# Recognizing a Mixed Polar and Aromatic Surface on a Peptidase A2 Domain

A protein surface that mixes aromatic rings, charged side chains and exposed backbone poses a difficult chemical problem. A partner must cover the rings while replacing the hydrogen bonds that nearby polar groups would otherwise make with water. The peptidase A2 domain-containing protein of Candidatus Pacearchaeota archaeon presented such a surface to an 81-residue minibinder. All structures and effects described here came from computation, not from experiment.

Target sequence: MRIPVRVEFFAGGLRPVVTLTIRSEIPHIFGFVNAVIDTGSPTTILGAGDVQRMRISQIQMQKLTGEEKEVNLGGAQIKTRILSEANLSVGEKLNVKIPVQIPVKITKGTPPPSIIGVDFLLEGKLKFLFDPNAKEAYLETSD

Starting binder: QYSKIKVTPEQFKSALKILEEMIKELVKEAKKSDKKKFKLWKKLLKDFEAFKKVVVKNIDNKSDDDVEKFLKFQEKFNDLQ

Co-folded model of the target and the binder:
């Protein structure tokens, strides 16, 4: 089955963008996210702008008990904590359960977007198809 | 600096269901542990269920305003944590 991915100008360039729901029970977190699919990232990372827009609280952030990790995004080192068990969904068609890195501090300037990394593709057993000349992209399930 | 949330009717219906279930869970937790928050979570649930009922009836014709209102509920859900 193919799940359409939008190809649009986003975060400074033409990018494959998917809207998903992020959900966690511990701590309780919920929101919609526009995320760039980035095969150059081994991990999935919530963008600082999405953290702000979703209004993820300091109390929720304090309940993130995972180790702090630094991530290099566009030349900036960003401290993150791990949301150990997040559900990332595209409606009823796709649900992928993975750890998600959550930035702990707001950086100056334009915050980076949320990024769907290779870990999402591996866990969901997904192929990613991207034809920028045709402005087409898909996530393809094995079923 | 964020793009609008663009969702299909199916994605929106799924998200409405999920958030309602999560608010119900928080009502149950607050009833056991925090009487002040229990009242706030109950009010959020009541307001959200009324919103969901209206939107689901017209899900195929959902508006940008419907999505913006949903995002306000998403904000309140996280703010009450």
């Amino acid at each position: 089955m193919r799940i359409p991915v939008r190809v649009e100008f986003f975060a400074g360039g033409l990018r494959p963008v998917v809207t998903l729901t992020i959900r966690s029970e511990i701590p309780h977190i919920f929101g919609f996210v526009n995320a760039v699919i980035d095969t150059g990232s081994p991990t999935t990372i919530l963008g600082a702008g999405d953290v702000q827009r979703m209004r993820i609280s300091q109390i929720q952030m304090q309940k993130l008990t995972g180790e702090e990790k630094e991530v290099n995004l566009g030349g900036a080192q960003i401290k993150t904590r791990i949301l150990s068990e997040a559900n990332l969904s595209v409606g009823e068609k796709l649900n992928v359960k993975i750890p998600v890195q959550i930035p702990v501090k707001i950086t100056k300037g334009t915050p980076p977007p949320s990024i769907i990394g290779v870990d999402f593709l591996l866990e969901g057993k997904l192929k990613f198809l991207f034809d920028p000349n045709a402005k087409e992209a898909y996530l393809e399930t094995s079923d | 600096q964020y793009s609008k949330i663009k969702v299909t009717p199916e994605q929106f219906k799924s998200a409405l269901k999920i958030l309602e279930e999560m608010i119900k869970e928080l009502v149950k937790e607050a009833k056991k542990s925090d009487k002040k928050k229990f009242k706030l979570w109950k009010k959020l649930l009541k307001d959200f269920e009324a919103f969901k009922k209206v939107v689901v009836k017209n899900i195929d014709n959902k508006s940008d305003d419907d999505v913006e209102k949903f995002l306000k509920f998403q904000e309140k859900f996280n703010d009450l944590q």

The binder's first and third helices lay against a strand bearing the target's Phe30 and Phe32, while its N-terminal loop ran beside the target's Asn34. In each round, a script mutated the template, meaning the best binder so far, and the variant was compared with it.

## Round 1

Leu19→Ile, Leu26→Lys and Glu29→Thr altered the first helix, where Leu19 rested on the target's Phe30 and the other two met its His28, Glu29 through a hydrogen bond. The combination was predicted to be highly deleterious, and the starting template stayed. The variant could not be placed reliably on the target, so any disruption around these two rings remained an inference.

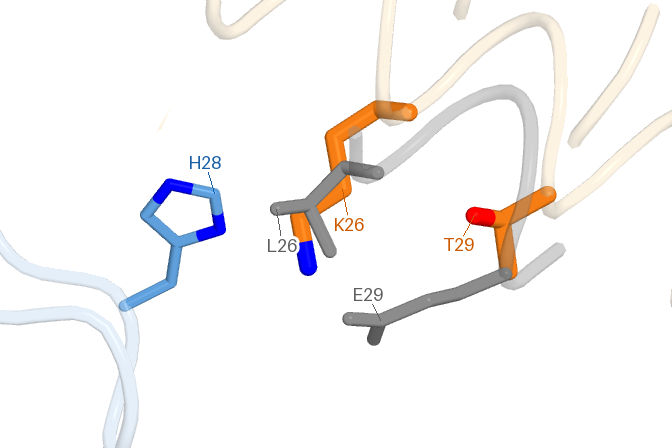
Leu26→Lys and Glu29→Thr near His28, with old side chains in gray, new ones in orange and target residues in blue. Only one of the repeated predictions is pictured each time, with dashes for its possible hydrogen bonds; some don't hold up in repeat predictions, and the text doesn't count them.

## Round 2

Lys17→Arg replaced a first-helix residue with no lasting target contact, and Glu75→Gln a third-helix residue lying against the target's Arg55. The variant was expected to be a stronger binder and became the template. Arg17 formed a salt bridge with the target's Glu92, while Gln75 added a hydrogen bond to the backbone of the target's Arg53. Arginine's reach and the amide's ability to donate a hydrogen bond could both have contributed.

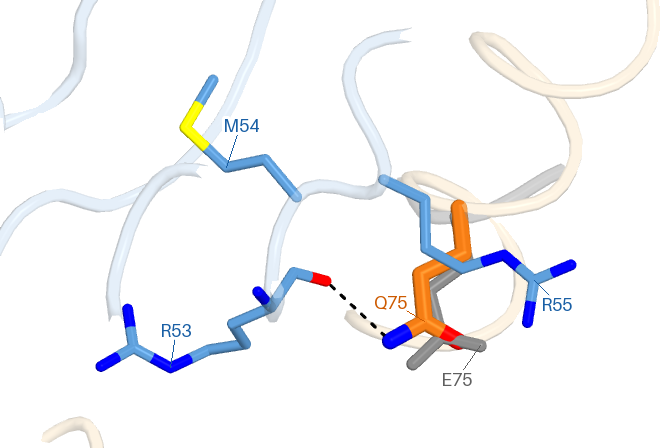
Glu75→Gln beside the target's Arg53, Met54 and Arg55.

## Round 3

Glu25→Tyr, Leu71→Tyr and Gln74→Asn came next. The binder's Glu25 sat near the target's own Glu25, Leu71 touched the target's Arg53, and Gln74 hydrogen-bonded to the target backbone at Phe30 and Met54. These mutations were predicted to be very harmful and were discarded. Tyr25 reached the target's His28 and Tyr71 its Phe32, but the shorter Asn74 lost Met54. The two bulky rings may have disturbed the fit.

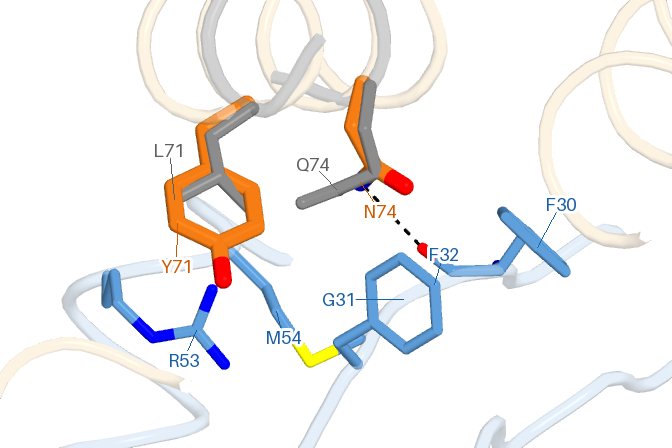
Gln74→Asn and Leu71→Tyr near the target's Phe30, Phe32, Arg53 and Met54.

## Round 4

Glu10→Tyr and Asp79→Trp exchanged acids for aromatics. Glu10 had touched the target's Gly91 and hydrogen-bonded to its Glu92 backbone, while Asp79 paired with its Arg55. A weaker binder was expected, and the template stood. The rings lay against Glu92 and Arg55, respectively, but the surface contact probably failed to repay the lost polar bonds.

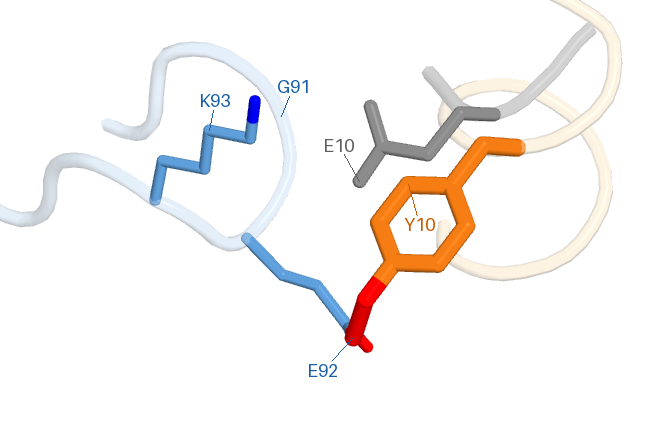
Glu10→Tyr at the target's Gly91, Glu92 and Lys93.

## Round 5

Ile5→Thr changed an N-terminal residue touching the target's Phe32 and Arg53. It came with Glu21→Arg, at a salt bridge to the target's Arg23, and Gln74→Arg, at the hydrogen bonds to the target backbone. The set was predicted to be severely deleterious and was dropped. No dependable binding geometry emerged, perhaps because two new positive charges faced an already arginine-rich surface.

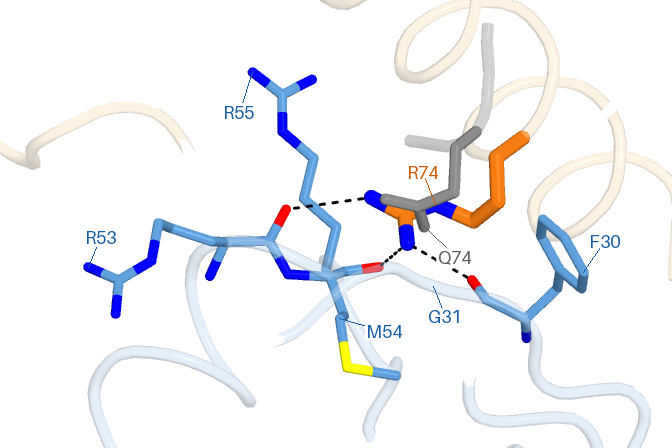
Gln74→Arg near the target's Phe30, Arg53, Met54 and Arg55.

## Round 6

Glu10→Ala and Arg17→Lys changed two residues bonded to the target's Glu92, through its backbone and side chain, respectively. The pair was predicted to be harmful and was not kept. Ala10 only grazed Glu92, Lys17 made no persistent contact, and the binder's Ser14 also lost its hydrogen bond there. The polar network around this acid appeared to matter, although the two mutations could not be weighed separately.

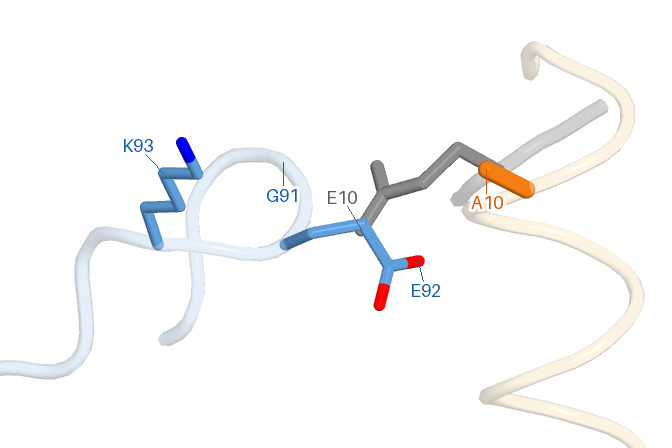
Glu10→Ala beside the target's Gly91, Glu92 and Lys93.

## Round 7

Gln1→Glu, Glu29→Gln and Asp79→Glu involved residues that, in turn, brushed the target's Phe10, hydrogen-bonded to its His28 and paired with its Arg55. Their joint effect was predicted to be neutral, leaving the template unchanged. Each replacement preserved the main interaction, which probably explained the tolerance. The salt bridge from the binder's Glu21 disappeared without evident cost.

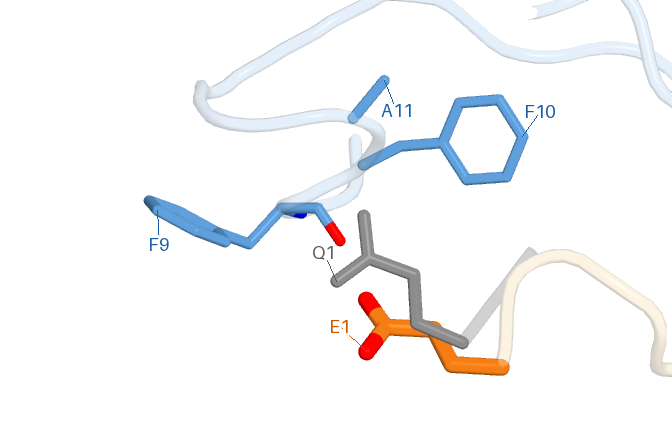
Gln1→Glu near the target's Phe9, Phe10 and Ala11.

## Round 8

Tyr2→Met was combined with Leu71→Ile and Asp79→Gln. Tyr2 had contacted the target's Asn34, Arg53 and Pro113, Leu71 its Arg53, and Asp79 its Arg55. The mutations were predicted to be beneficial, and all three entered the template.

Flexible Met2 lay among the target's Phe10, Val17, Asn34 and Pro113, and Ile71 added contact with its Phe32. Gln79 traded the salt bridge for a hydrogen bond to the backbone of the target's Arg55. Wider nonpolar contact was a plausible reason, but no mutation was tested alone.

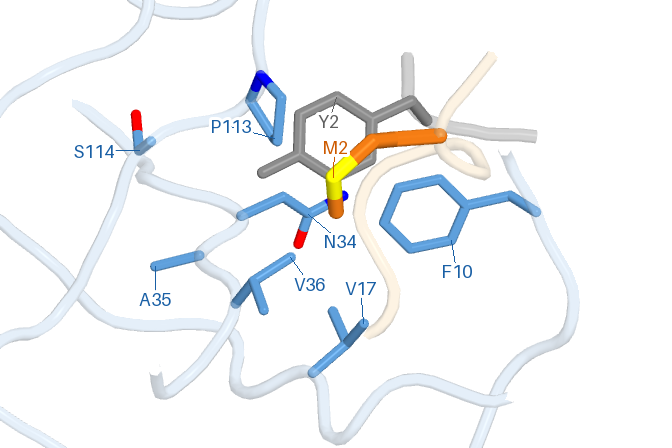
Tyr2→Met among the target's Phe10, Val17, Asn34 and Pro113.

## Round 9

Glu10→Arg, Glu29→Arg and Asn78→Ile followed. Glu10 now only skimmed the target's Lys93, Glu29 bonded to its His28, and Asn78 hydrogen-bonded to its Gln60 and the backbone of its Phe30 and Met54. The variant was expected to be a far weaker binder and was rejected. Its placement on the target was uncertain. Isoleucine could not supply the amide's hydrogen bonds, though the two charge reversals may also have hurt.

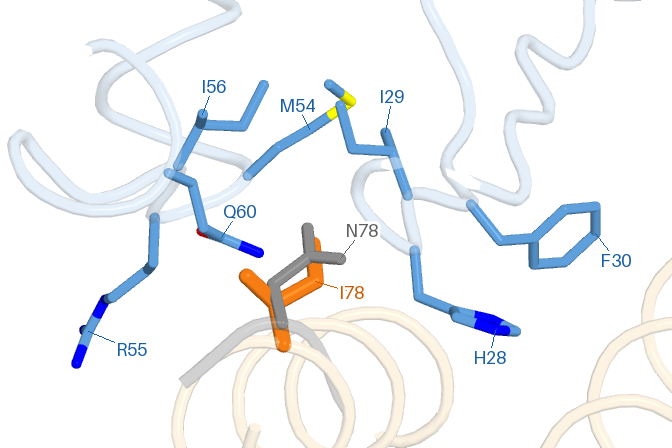
Asn78→Ile near the target's Phe30, Met54 and Gln60.

## Round 10

Ser3→Lys altered a loop residue hydrogen-bonded to the target's Glu8 and Asn34, and Gln74→Trp replaced the amide between the target's Phe30 and Met54. This pair was predicted to be strongly deleterious, so the template was retained. Lys3 bonded instead to the target's Phe9 and Arg53, and the binder's Met2 shifted away from the target's Phe10 and Val17. Trp74 met the target's Phe30, Phe32 and Arg53 but made no hydrogen bonds, and may have been too large.

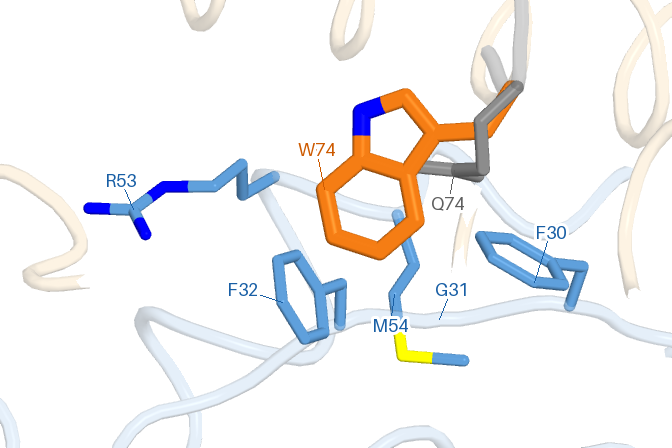
Gln74→Trp beside the target's Phe30, Phe32, Arg53 and Met54.

## Round 11

Gln11→Glu, Ile18→Met and Phe70→Ala were introduced together. Gln11 had bonded to the target's Thr19 backbone, Ile18 had touched its Arg23 and Phe30, and Phe70 had covered its Phe30 and Phe32. They were predicted to be harmless but offered no gain and were not adopted. Glu11 moved to the target's Gly91, Met18 extended to its Ser89, and Ala70 scarcely reached its Phe32. The contacts did not explain why losing a ring cost so little.

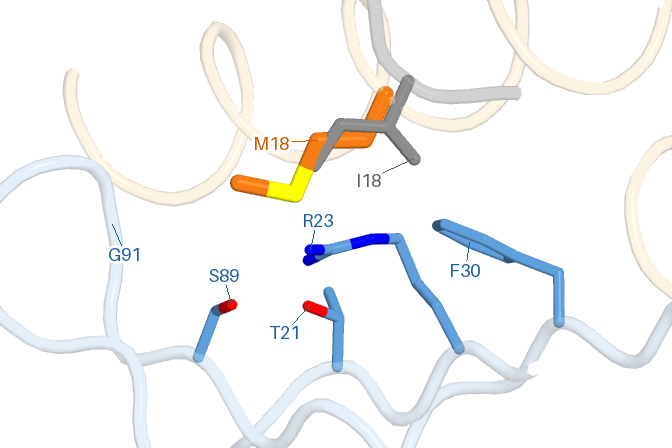
Ile18→Met near the target's Arg23, Phe30 and Ser89.

## Round 12

Ile5→Val shortened the residue against the target's Phe32 and Arg53. Alongside it, Phe77→Asp replaced a ring spanning the target's His28 to Phe30, and Asn78→Asp an amide bonded to the target's backbone and Gln60. A much weaker binder was expected, and the variant was abandoned. It had no trustworthy bound arrangement. Two adjacent carboxylates would probably be costly to bury, and neither could donate a hydrogen bond.

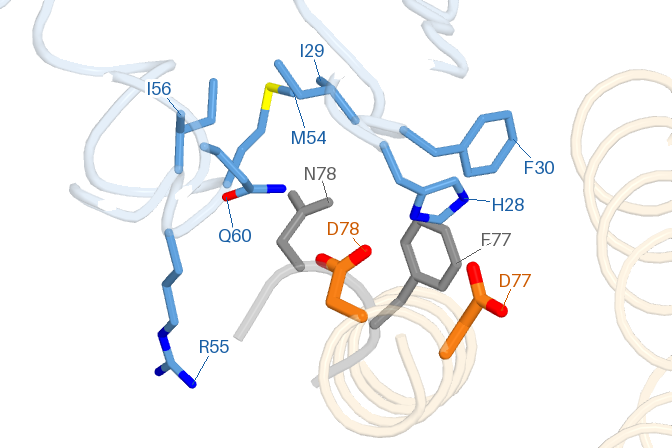
Asn78→Asp and Phe77→Asp near the target's His28, Phe30, Met54 and Gln60.

## Round 13

Ser14→Thr changed a hydrogen-bond partner of the target's Glu92. Leu26→Ala and Gln81→Glu changed two neighbors of the target's His28, with Gln81 bonded to its backbone. The trio was predicted to be very harmful and was not carried forward. Thr14 kept its contacts, and Glu81 exchanged its hydrogen bond for a salt bridge to the target's Lys63. Ala26 no longer reached His28 and the binder's Glu29 lost its bond there, suggesting that a looser hold on this histidine contributed.

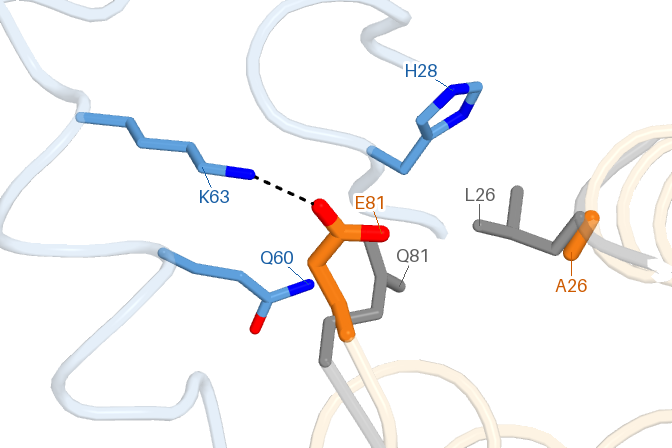
Gln81→Glu and Leu26→Ala around the target's His28, Gln60 and Lys63.

## Round 14

Glu21→Asp shortened the acid paired with the target's Arg23, and Phe70→Tyr added a hydroxyl to the ring over its Phe30 and Phe32. The result was predicted to be markedly deleterious, and the template stayed. Asp21 lost contact, while Tyr70 still touched both rings. Because the salt bridge had vanished harmlessly in round 7, a poorly accommodated hydroxyl was one possibility, but the contacts did not settle the cause.

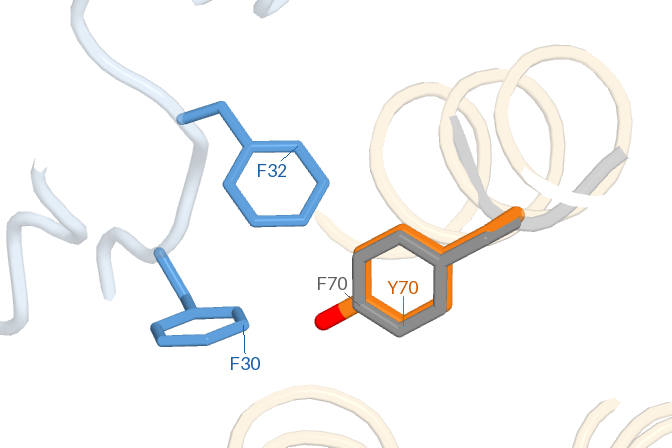
Phe70→Tyr against the target's Phe30 and Phe32.

## Round 15

Lys6→Glu reversed a charge beside the target's Arg6, while Asn78→Leu replaced the amide linking its Phe30, Met54 and Gln60. The variant was expected to be a far weaker binder and was discarded. Glu6 removed the like-charge pairing and gained a backbone hydrogen bond to Arg6. Leu78 touched the target's Ile29 and Met54 but formed no hydrogen bonds, making it the likelier cause, consistent with rounds 9 and 12.

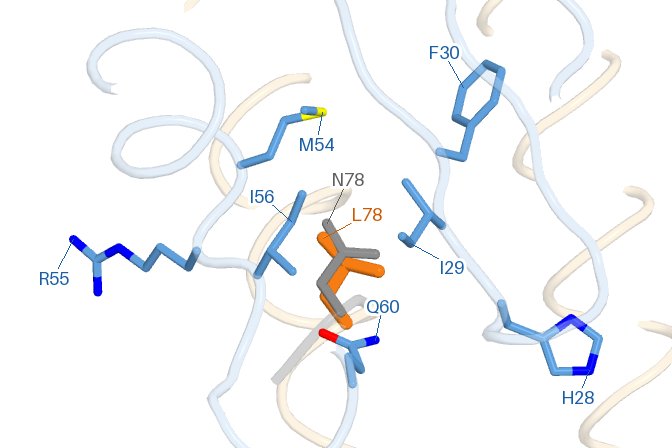
Asn78→Leu near the target's Ile29, Phe30, Met54 and Gln60.

## Round 16

Met2→Tyr, Gln74→Gly and Gln79→Glu affected, in order, the contact around the target's Phe10 and Val17, the bonds to its Phe30 and Met54, and the bond to its Arg55 backbone. The net effect was predicted to be neutral, and the template was kept. Tyr2 lay against the target's Arg53, Glu79 formed a salt bridge with its Arg55, and Gly74 made almost no contact. The hydrogen bonds of Gln74 thus seemed dispensable here, so earlier losses may have reflected ill-fitting replacements or their companion mutations.

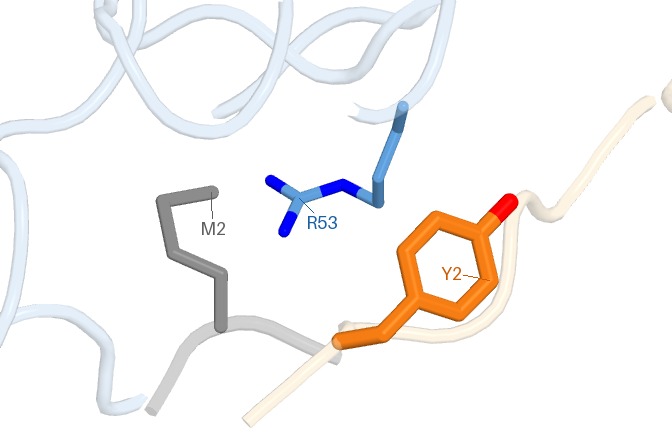
Met2→Tyr near the target's Arg53, with the old binder superimposed on the new pose.

## Round 17

Ala15→Tyr and Leu19→Arg replaced first-helix residues resting on the target's Phe32 and Phe30. Gln75→Pro replaced the residue bonded to the target's Arg53 backbone. Together they were predicted to be extremely harmful, and none was retained. The complex could not be modelled with confidence. Crowding by tyrosine, burial of arginine and distortion of the third helix by proline were all plausible causes.

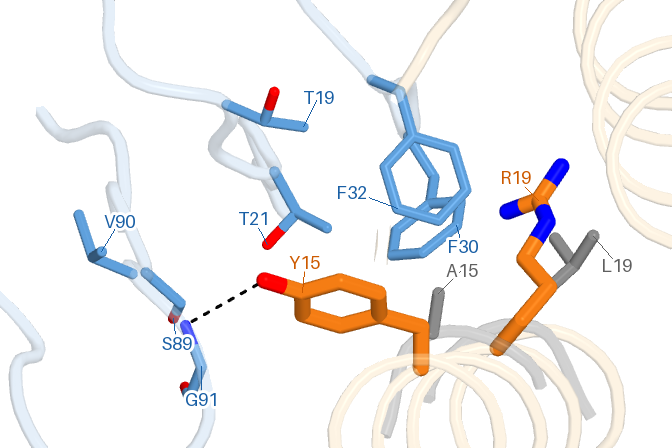
Ala15→Tyr and Leu19→Arg near the target's Phe30, Phe32 and Val90.

## Round 18

Ile18→Met and Met22→Phe changed two residues that both touched the target's Arg23 and Phe30. The pair was predicted to be harmless, without displacing the template. Met18 kept both contacts, and Phe22 spread to the target's Ser24, Glu25 and His28. Lost interactions from the binder's Glu21 and Glu29 may have offset this wider coverage.

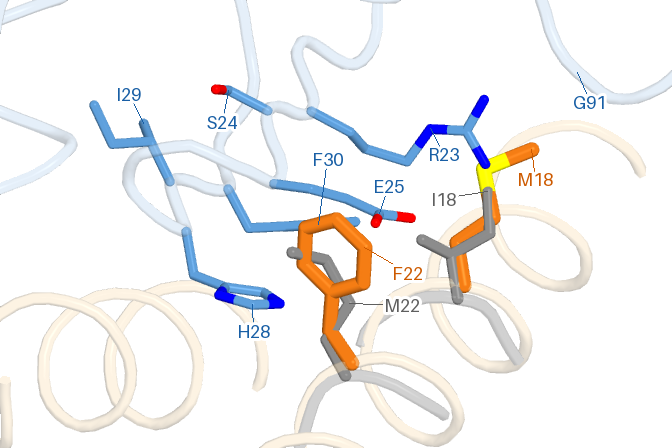
Met22→Phe and Ile18→Met near the target's Arg23, Glu25, His28 and Phe30.

## Round 19

Lys6→Tyr changed the residue lying against the target's Arg6 and backbone-bonded to its Thr19, and Gln79→Glu the residue bonded to its Arg55. The variant was expected to be neither a stronger nor a weaker binder, and the template remained. Tyr6 kept both contacts without the charge repulsion, and Glu79 formed a salt bridge. The binder's Ser3, however, lost its hydrogen bonds, possibly cancelling any gain.

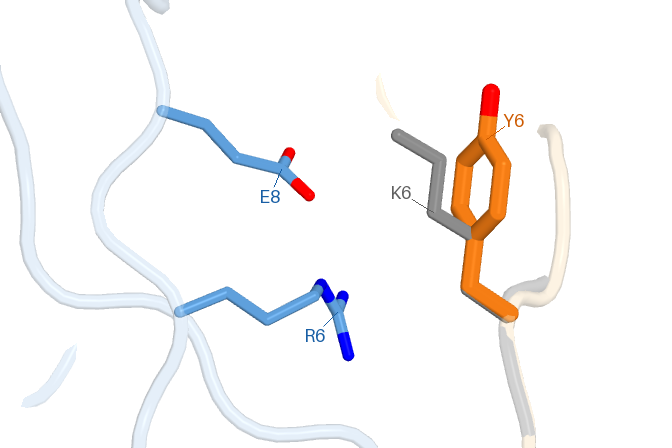
Lys6→Tyr beside the target's Arg6 and Glu8.

## The resulting design

The best design was the round 8 template, carrying Tyr2→Met, Lys17→Arg, Leu71→Ile, Glu75→Gln and Asp79→Gln. It had a confidently modelled interface and was expected to be a stronger binder than the starting sequence.

Final binder: QMSKIKVTPEQFKSALRILEEMIKELVKEAKKSDKKKFKLWKKLLKDFEAFKKVVVKNIDNKSDDDVEKFIKFQQKFNQLQ

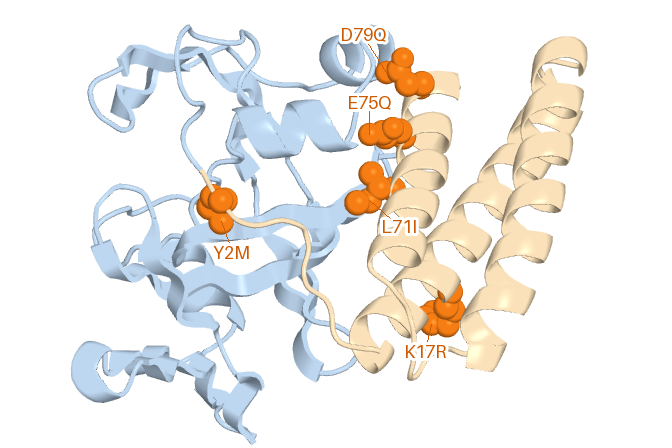
The final complex, with the target in pale blue, the binder in pale orange and side chains differing from the start as orange spheres.

## What the target asks of a binder

Because mutations always came in groups, the preferences at single positions were inferences. The predictions favored nonpolar coverage of the target's Phe30, Phe32 and His28 by the binder's Ile5, Ala15, Leu19, Leu26, Ile71 and Phe77. Binder positions 18 and 22 accepted other hydrophobic side chains, and position 2 accommodated methionine or tyrosine.

Around that core, the predictions favored specific polar partners. Every variant that replaced the binder's Asn78, which bridged the target's backbone and Gln60, fared much worse. The binder's Glu10, Ser14 and Arg17 suited the loop around the target's Glu92, Gln75 suited the backbone of the target's Arg53, and either glutamine or glutamate at position 79 suited its Arg55.

The predictions argued against placing charges in the nonpolar core, loosening the hold on the target's His28, or putting bulky side chains at binder positions 15 and 74. New aromatic contacts and salt bridges did not reliably improve predicted binding when existing interactions were given up to make them.